# Reshaping an antibody interface against a mycobacterial antitoxin

The starting design is an antibody Fv whose heavy chain (HC) and light chain (LC) sit together on a largely helical surface of the target, an addiction module antitoxin from Mycobacteriaceae. Structures and binding effects alike come from computer modelling, not measurement.

Target sequence: MARVQLTDDAKDDIRGLDGSVRTRVLKDLKKLEVSPSQRGDPLGSRNSGNLTGLRKLYVGPNKGYRAVFAAEGDDLAVVMVVAARADAECYEMAVARLTLMSDQNQQSEMVGLLRSIMGH

Starting design: VH: QITLKESGPTLVKPTQTLTLTCTFSGFSLSTFEVGVSWIRQPPGKALEWLALIRYSNKKFNNPSLKSRLTVTKDTSKNQVVLTMTNMDPVDTATYYCARNVSSRPFGYWGQGTLVTVSS VL: DIQMTQSPSSLSTSVGDRVTITCRASQGLDFFLAWYQQKPGKAPKLLIYEVTKLHSGVASRFSGSGSGTDFTFTISSLQPEDVATYFCQQDLSIPLTFGQGTKLEIK

A model of the two together, with the target as the first chain:
């Protein structure tokens, strides 16, 4: 089964949710423990192609939220954004958060996967 | 090496506003996923989380105190400032600032500063 | 708010003994749980995060376990330098909350 990790930004998104919504979102995110690279759909913007490996999964009550994640095979899924489905800018949120990561010299499997999405 | 240090008044009268500054080194609040929290500990009692500010300027306040708390940062000075209004003797505590990172919520702490609120 | 209840509130044992401290949360935490050590007059130090993971530089005699609402902190063989107060902390929900602590002493 894959390990599911959340960035601090994704944890903050979840901390901002009502308790019942948060409980359902976390339950739905556990689906990423199984074949995360085959879950959800590729994520893209109107004006450009998708970053390789970014995907979205609909989560929460009535599937009212999107989780943006990256996966490394069947081993790791990293959730980067949790946003209301009505928020059209979740791809731009993910890109903005990745851009702020660019100066990090940390070694972890999460940071390694996210850097691979940015092309190093 | 990462260090944090709290500064500000050690004695405050009831109803006054407390302003505490956390000055840190060895990291920047422009660094991905970094945050700084304020936590207090009344003498002999449990720790109470007060506020968090992230590198992105996202902020959280303890809901029981949120109308009293303001947290701000000055990234160029490596400082985070907590302002707490309408102080009361029950607010007497040691106040800490601590660095937050995703997997390690409070991995680095300041030494703390005791703030006494007396009538 | 998620309430954190520790047991016992204090504990007195001998060097070399196994120490077990429990923490119960009012809601399930998934992996959002940490353990801290605090010595008198000092700031807390992080020992364990995400239930089981040792923080950098923490001795291997410290361990964490549990799931759902019930979590356990263990010192496999108590050393003299382990005299301190230990507490759990949930990292799932605002406000972030701490247990009231377990004071550990040596007989």
């Amino acid at each position: 089964m894959a390990r599911v990790q959340l960035t601090d930004d994704a944890k903050d998104d979840i901390r901002g949710l009502d308790g019942s919504v948060r409980t359902r979102v976390l339950k739905d995110l556990k689906k990423l423990e199984v074949s995360p690279s085959q879950r959800g759909d590729p994520l893209g913007s109107r004006n450009s192609g998708n970053l390789t490996g970014l995907r979205k999964l609909y989560v929460g009550p009535n599937k009212g939220y999107r989780a943006v994640f990256a996966a490394e095979g069947d081993d790791l899924a990293v959730v980067m954004v949790v946003a209301a489905r009505a928020d059209a800018e979740c791809y731009e949120m993910a890109v903005a958060r990745l851009t702020l990561m660019s100066d990090q010299n940390q070694q972890s499997e999460m940071v390694g996967l996210l850097r691979s999405i940015m092309g190093h | 090496q990462i260090t944090l240090k709290e500064s500000g008044p050690t004695l405050v009268k009831p109803t006054q506003t407390l302003t505490l500054t956390c000055t840190f080194s060895g990291f920047s609040l422009s660094t991905f996923e970094v945050g700084v929290s304020w936590i207090r500990q009344p003498p002999g009692k449990a720790l109470e989380w007060l506020a968090l500010i992230r590198y992105s300027n996202k902020k959280f306040n303890n809901p029981s105190l949120k109308s009293r708390l303001t947290v701000t940062k000055d990234t160029s000075k490596n400082q985070v400032v907590l302002t707490m209004t309408n102080m009361d003797p029950v607010d007497t505590a040691t106040y800490y600032c601590a660095r937050n990172v995703s997997s390690r919520p409070f991995g680095y702490w300041g030494q703390g500063t005791l703030v006494t609120v007396s009538s | 708010d998620i309430q954190m209840t520790q047991s016992p509130s204090s504990l007195s044992t001998s060097v070399g003994d196994r120490v077990t401290i429990t923490c119960r949360a009012s809601q399930g935490l998934d992996f959002f749980l940490a353990w801290y050590q605090q010595k008198p007059g000092k700031a807390p130090k992080l020992l364990i995060y995400e239930v089981t993971k040792l923080h950098s530089g923490v001795a291997s005699r410290f361990s964490g376990s549990g799931s759902g609402t019930d979590f356990t902190f263990t010192i496999s063989s108590l050393q003299p330098e382990d005299v301190a107060t230990y507490f759990c902390q949930q990292d799932l929900s605002i406000p972030l909350t701490f247990g009231q602590g377990t004071k550990l002493e040596i007989k």

Numbering is sequential along each chain, and residues without an HC or LC label belong to the target. The HC covers an acidic patch formed by target Asp8, Asp9, Asp12 and Asp13, and reaches across to Leu100 and Met101. The LC faces the target's basic Lys11, Arg15 and Arg22, along with the nonpolar Leu6 and Leu26. Each step makes substitutions in the template, meaning the best design so far, and is judged against it.

## The nonpolar contacts

Step 1 assesses target binding for LC Phe32→Gln + LC Ile94→Glu, and the variant is predicted to bind far less strongly than the template. In the template, LC Phe32 lies against target Lys11 and Leu26, and LC Ile94 against Arg15. Lysine and arginine have long hydrocarbon stems that nonpolar groups can cover, and polar replacements may do that poorly. The variant cannot be placed reliably, so its own contacts are unknown.

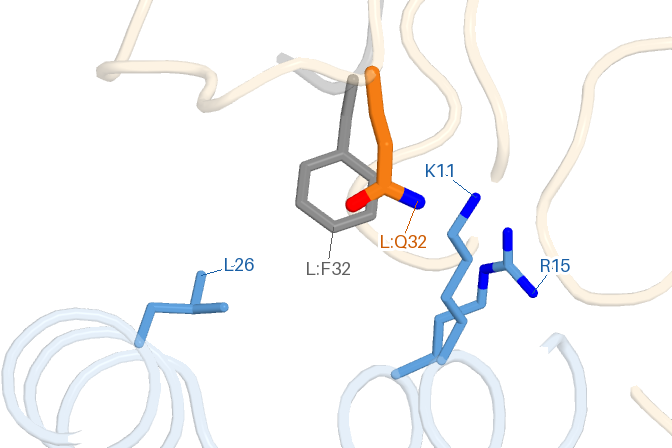
LC Phe32→Gln is overlaid on the template's pose near target Lys11, Arg15 and Leu26, with the old side chain gray, the new one orange and the target's residues blue. Each close-up shows one of several predicted models, with close polar atoms joined by dashes; the text follows the consensus of the predictions, so the two can differ.

With HC Phe60→Val + LC Leu92→Gln in place for step 2, predicted binding falls sharply. HC Phe60 normally rests on target Asp12, and LC Leu92 on Arg22. No dependable pose emerges, but valine's shorter reach and glutamine's polarity could each weaken that packing.

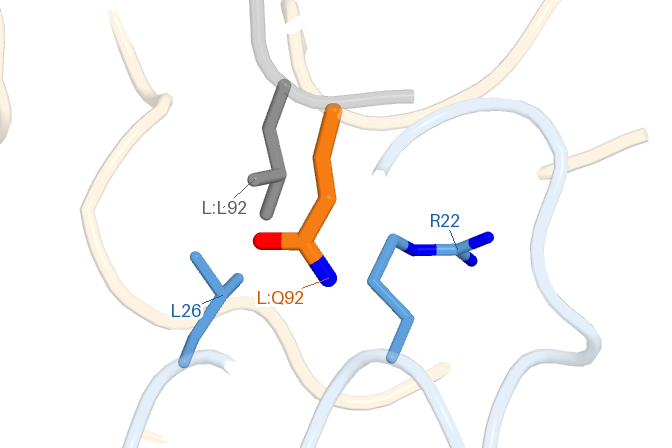
LC Leu92→Gln is shown with target Arg22 and Leu26.

As I read the prediction for step 3, HC Ser56→Asn + LC Phe31→Met is essentially a non-event for binding. HC position 56 only grazes target Asp9 with either side chain. LC Met31 trades the ring's packing on target Leu6 for light contact with Val4 and Leu6, while HC Phe32 picks up Arg97. Both positions seem tolerant, and the template stays unchanged.

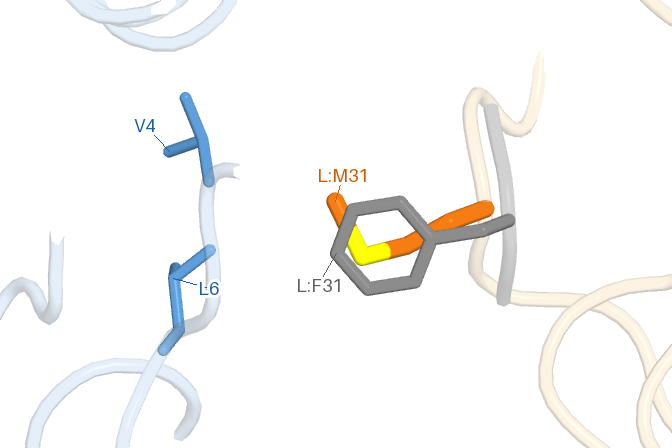
LC Phe31→Met appears beside target Val4 and Leu6.

In step 4, the modelled grip of the HC Thr31→Leu + HC Phe32→Asp variant loosens. In the template, HC Thr31 just brushes target Gln104, whereas HC Phe32 leans on Met101 and Gln104. A small, charged aspartate is probably a poor partner for methionine, though the variant's pose is too uncertain to confirm this.

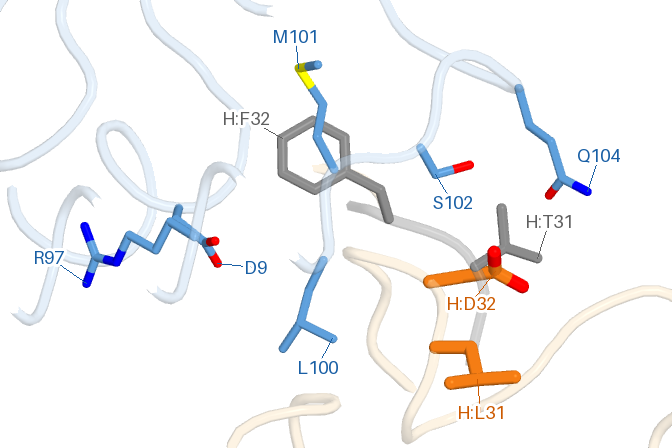
HC Thr31→Leu + HC Phe32→Asp is drawn with target residues including Arg97, Leu100, Met101 and Gln104.

## Around target Arg15, Asp9 and Leu6

Given HC Ser56→His + LC Asp91→Lys in step 5, affinity is expected to decrease steeply. The template's LC Asp91 holds target Arg15 through both a salt bridge and a backbone hydrogen bond. Lysine would put a positive charge beside another. Repulsion is a plausible cause, but there is no trustworthy pose, and the histidine may also contribute.

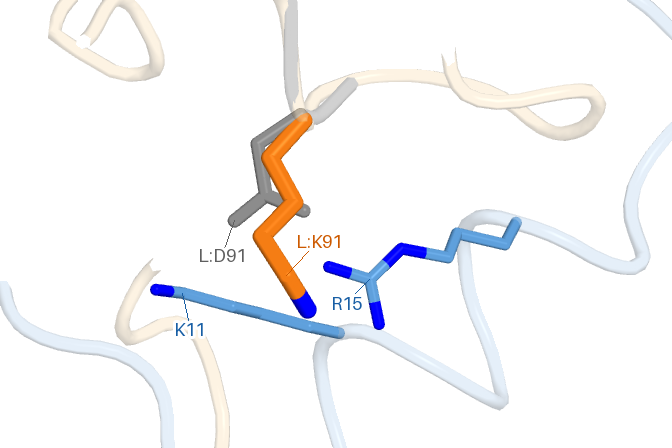
LC Asp91→Lys is overlaid on the template's pose beside target Lys11 and Arg15.

Step 6 evaluates HC Tyr55→Trp + HC Asn100→Asp, and this variant is computed to bind much less strongly than the template. HC Tyr55 hydrogen-bonds to target Asp9 and nestles against Asp9 and Leu100, while HC Asn100 has no lasting target contact. The variant's placement is unresolved. Tryptophan lacks tyrosine's hydroxyl, and the added charge could disturb the antibody's third HC loop.

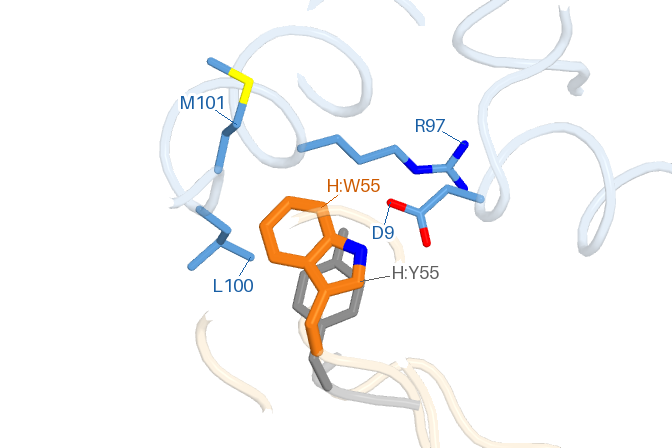
HC Tyr55→Trp is shown among target Asp9, Arg97, Leu100 and Met101.

With HC Asn100→Thr + LC Phe31→Met in place for step 7, predicted binding rises. The contacts do not explain why: HC position 100 still has no steady hold on the target, and LC Met31 only skims Leu6, where phenylalanine packs. Since the methionine also features in the neutral step 3, threonine may be helping through loop shape, but neither substitution is tested alone. Both pass into the new template.

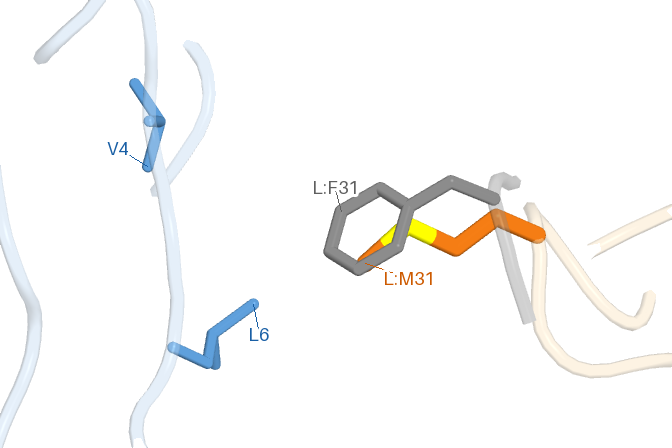
LC Phe31→Met is drawn next to target Val4 and Leu6.

## The third LC loop and the HC loops

The way I read step 8, LC Leu92→Gly + LC Leu96→Pro is a predicted loss for binding. LC Gly92 replaces side-chain packing on target Arg22 with a backbone hydrogen bond, and LC Pro96 gives up a faint contact with Arg15. Hydrogen bonds from LC Ser93 to target Arg22 and HC Glu33 to target Thr7 disappear, as does LC Asp30's salt bridge with target Lys30. Glycine frees a backbone and proline constrains it, so the loop may be sitting differently.

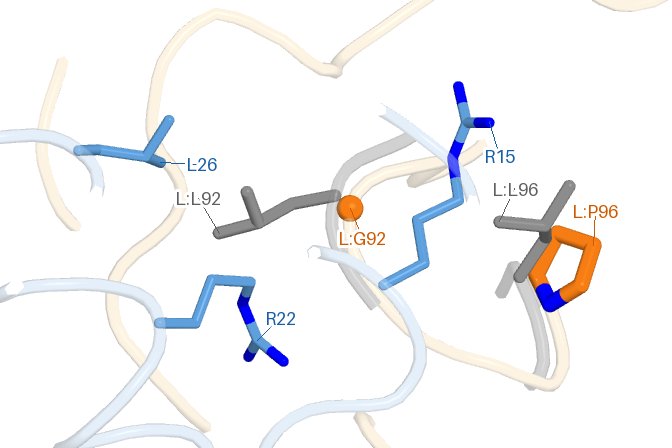
LC Leu92→Gly + LC Leu96→Pro appears with target Arg15, Arg22 and Leu26.

In step 9, the computed grip of the HC Tyr55→Trp + LC Leu92→Gly variant loosens greatly. HC Trp55 still lies against target Asp9 and Leu100 but lacks the hydrogen bond to Asp9. LC Gly92 merely brushes target Ile14, Arg15 and Arg22. HC Ser30 and HC Glu33 also lose hydrogen bonds, although LC Met31 settles onto target Leu6. Together with step 6, this suggests that a bigger ring cannot stand in for tyrosine's hydroxyl, though the glycine may share the blame.

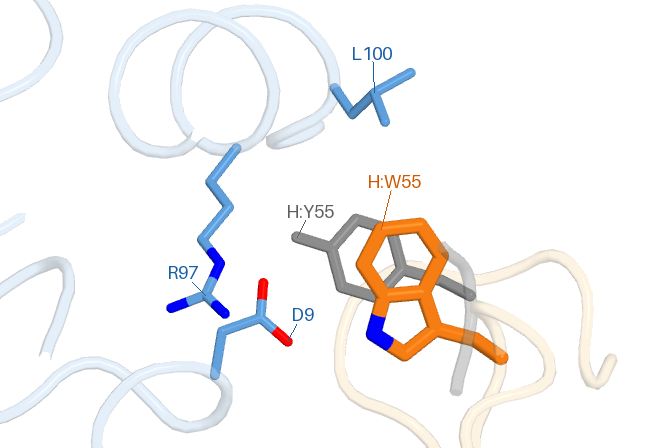
HC Tyr55→Trp is pictured with target Asp9, Arg97 and Leu100.

Given HC Ser56→Asn + HC Pro105→Val in step 10, affinity is expected to increase greatly. HC Asn56 comes into light contact with target Asp9 and Leu100, and HC Val105, like the proline, makes no steady contact. The pose shifts, however. HC Arg54 gains a salt bridge with target Asp9, HC Ser102 hydrogen-bonds to Lys11, and HC Ser103 packs against Asp8. In exchange, HC Ser30 and HC Phe32 release target Gln104, and HC Glu33 loses its hydrogen bond to Thr7.

Removing proline may let the third HC loop fit the target's helix better. That would agree with the asparagine's neutral showing in step 3, but the gain belongs to the pair, and both join the template.

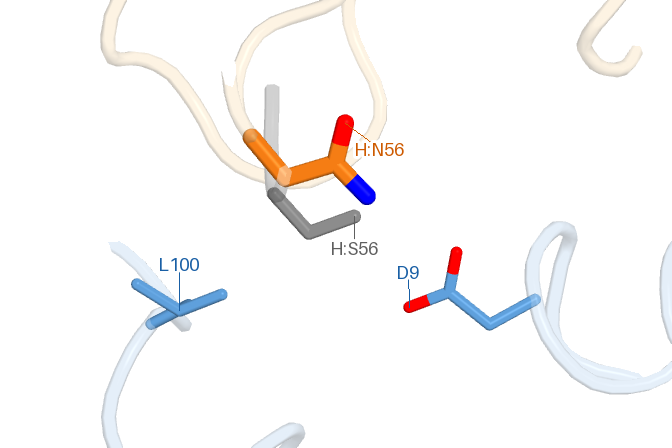
HC Ser56→Asn is shown near target Asp9 and Leu100.

## The charged helical face

Step 11 assesses HC Arg54→Trp + LC Phe32→Tyr, and the variant is predicted to bind less strongly than the template. HC Trp54 rests on target Asp8, giving up arginine's salt bridges with Asp9 and Asp12. LC Tyr32 keeps the ring's contact with target Arg15, exchanges Ile14 for Lys11, and hydrogen-bonds to the Lys11 backbone. HC Lys58 now pairs with target Asp12 and HC Phe32 gains packing, but these additions may not repay the removal of a positive charge from an acidic patch.

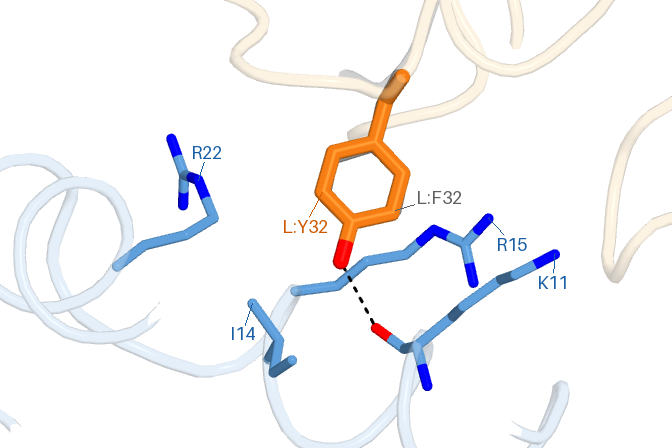
LC Phe32→Tyr is drawn with target Lys11, Ile14, Arg15 and Arg22.

With LC Asp91→Gln + LC Leu92→Tyr in place for step 12, modelled binding falls a long way. Neutral LC Gln91 keeps the backbone hydrogen bond to target Arg15 but cannot form the salt bridge. LC Tyr92 packs against target Arg22 and hydrogen-bonds to it, yet drops leucine's contact with Arg15. LC Asp30 and LC Met31 lose packing too. Both substitutions take something from target Arg15, which may explain the size of the drop.

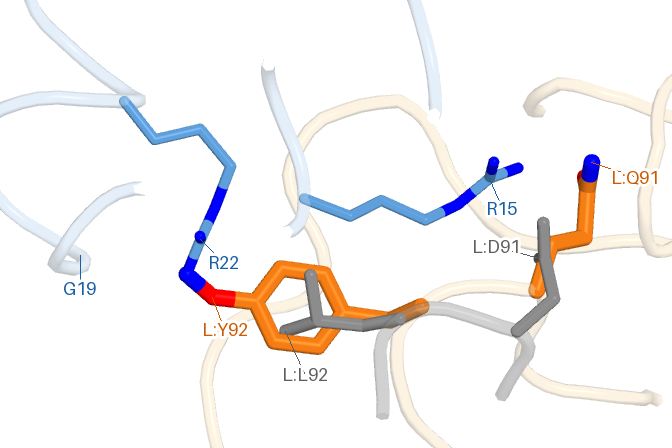
LC Asp91→Gln + LC Leu92→Tyr appears beside target Arg15, Gly19 and Arg22.

As I see step 13, HC Ser102→Asn + LC Leu92→Tyr is a large predicted loss for binding. HC Asn102 retains a hydrogen bond to target Lys11 and adds packing there, but the backbone bond to Arg15 is gone. LC Tyr92 again engages target Arg22 alone, where leucine spans Arg15 and Arg22. Extra contacts nearby apparently do not make up for a thinner hold on Arg15.

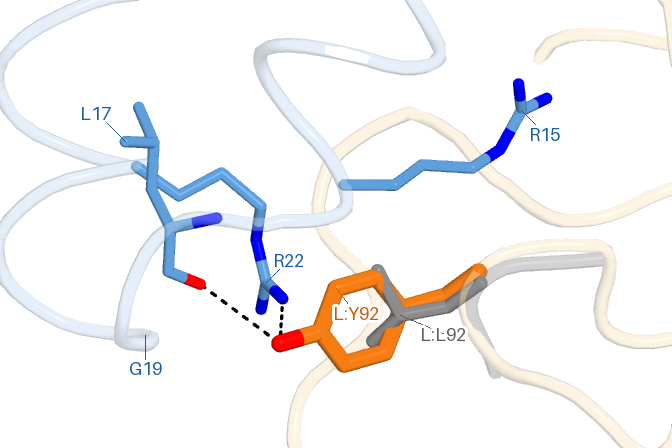
LC Leu92→Tyr is shown with target Arg15, Leu17, Gly19 and Arg22.

In step 14, the predicted grip of the LC Asp30→Trp + LC Leu92→Tyr variant loosens drastically. The template's LC Asp30 forms a salt bridge with target Arg22, hydrogen-bonds to Thr23, and packs against both and Leu26. Tryptophan keeps only the Leu26 contact, suggesting that bulk is a poor trade for matched polar chemistry. LC Tyr92 once more leaves target Arg15, and because it recurs in steps 12 to 14, it could account for much of each loss.

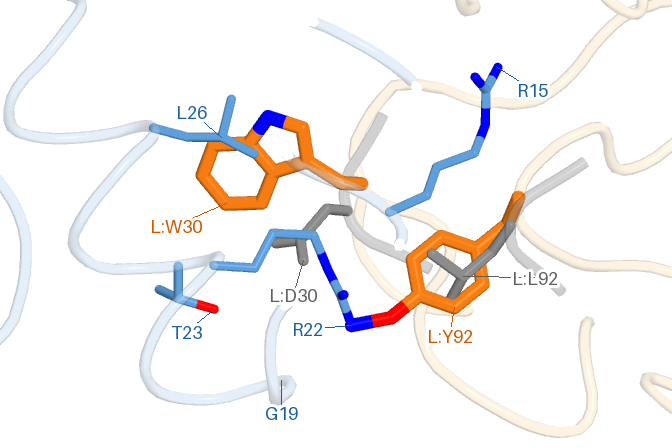
LC Asp30→Trp + LC Leu92→Tyr is drawn with target Arg15, Gly19, Arg22, Thr23 and Leu26.

Given HC Ser102→Arg + HC Arg104→Tyr in step 15, affinity is expected to decrease. HC Arg102 hydrogen-bonds to the backbone of target Leu6 and, through its own backbone, to Lys11, but it loses the bond to Arg15 and brings positive charge close to Lys11. HC Tyr104 still lies on target Arg15 and removes a like-charge pairing there, yet offers Asp12 only a hydrogen bond in place of a salt bridge. Despite some new packing elsewhere, HC Arg54 and HC Tyr55 lose their bonds to target Asp9. Poorer charge matching overall is a reasonable explanation.

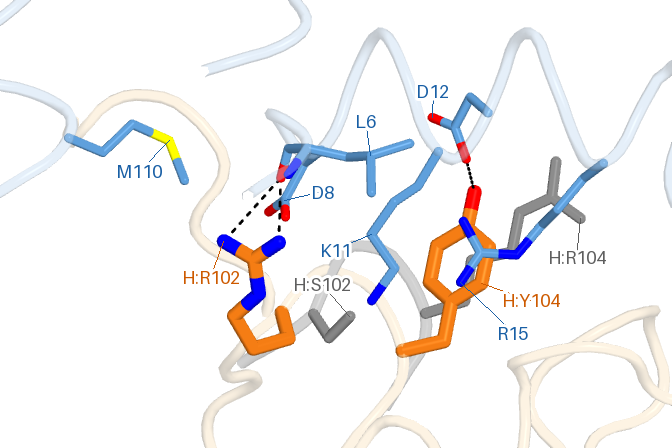
HC Ser102→Arg + HC Arg104→Tyr appears among target residues including Leu6, Asp8, Lys11, Asp12 and Arg15.

## The whole interface

The best design is the template from step 10, predicted to bind far better than the start and with a confidently modelled interface. It carries HC Ser56→Asn + HC Asn100→Thr + HC Pro105→Val + LC Phe31→Met.

Final design: VH: QITLKESGPTLVKPTQTLTLTCTFSGFSLSTFEVGVSWIRQPPGKALEWLALIRYNNKKFNNPSLKSRLTVTKDTSKNQVVLTMTNMDPVDTATYYCARTVSSRVFGYWGQGTLVTVSS VL: DIQMTQSPSSLSTSVGDRVTITCRASQGLDMFLAWYQQKPGKAPKLLIYEVTKLHSGVASRFSGSGSGTDFTFTISSLQPEDVATYFCQQDLSIPLTFGQGTKLEIK

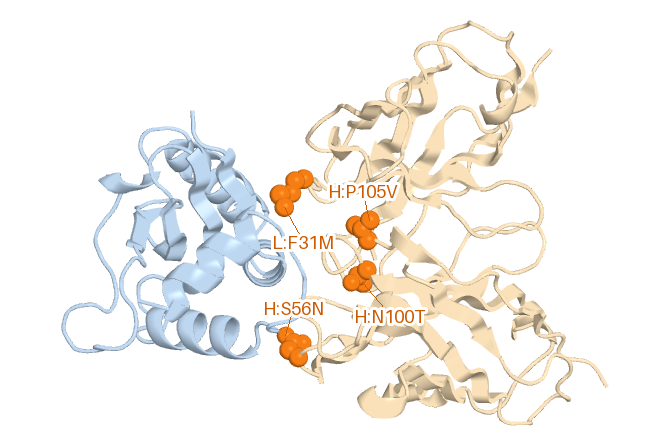
The whole final complex shows the target in pale blue and the binder in pale orange, with side chains that differ from the start as orange spheres.

The predictions favor a binder that complements the target's charges. Positive HC Arg54 meets target Asp9 and Asp12, with HC Arg104 also on Asp12. Negative LC Glu50, LC Asp91 and LC Asp30 meet target Lys11, Arg15 and Arg22, respectively. Small, polar HC Ser102 and HC Ser103 hydrogen-bond along the helix, and HC Tyr55 offers a hydrogen bond to target Asp9 and a ring to Leu100.

Around these, the predictions favor nonpolar packing: HC Phe32 on target Met101, LC Met31 on Leu6 and Lys11, LC Phe32 on Ile14 and Arg15, and LC Leu92 across Arg15 and Arg22. Both improving steps include a substitution in the third HC loop that has no steady target contact, so such supporting positions deserve attention.

Because the substitutions come in pairs, advice on any single position is an inference. Still, the predictions argue against removing or reversing paired charges, making the nonpolar contacts polar, putting tryptophan at HC position 55, enlarging HC Ser102, or replacing LC Leu92 with glycine, glutamine or tyrosine. Above all, they favor keeping target Arg15 both paired with an acid and covered by nonpolar side chains.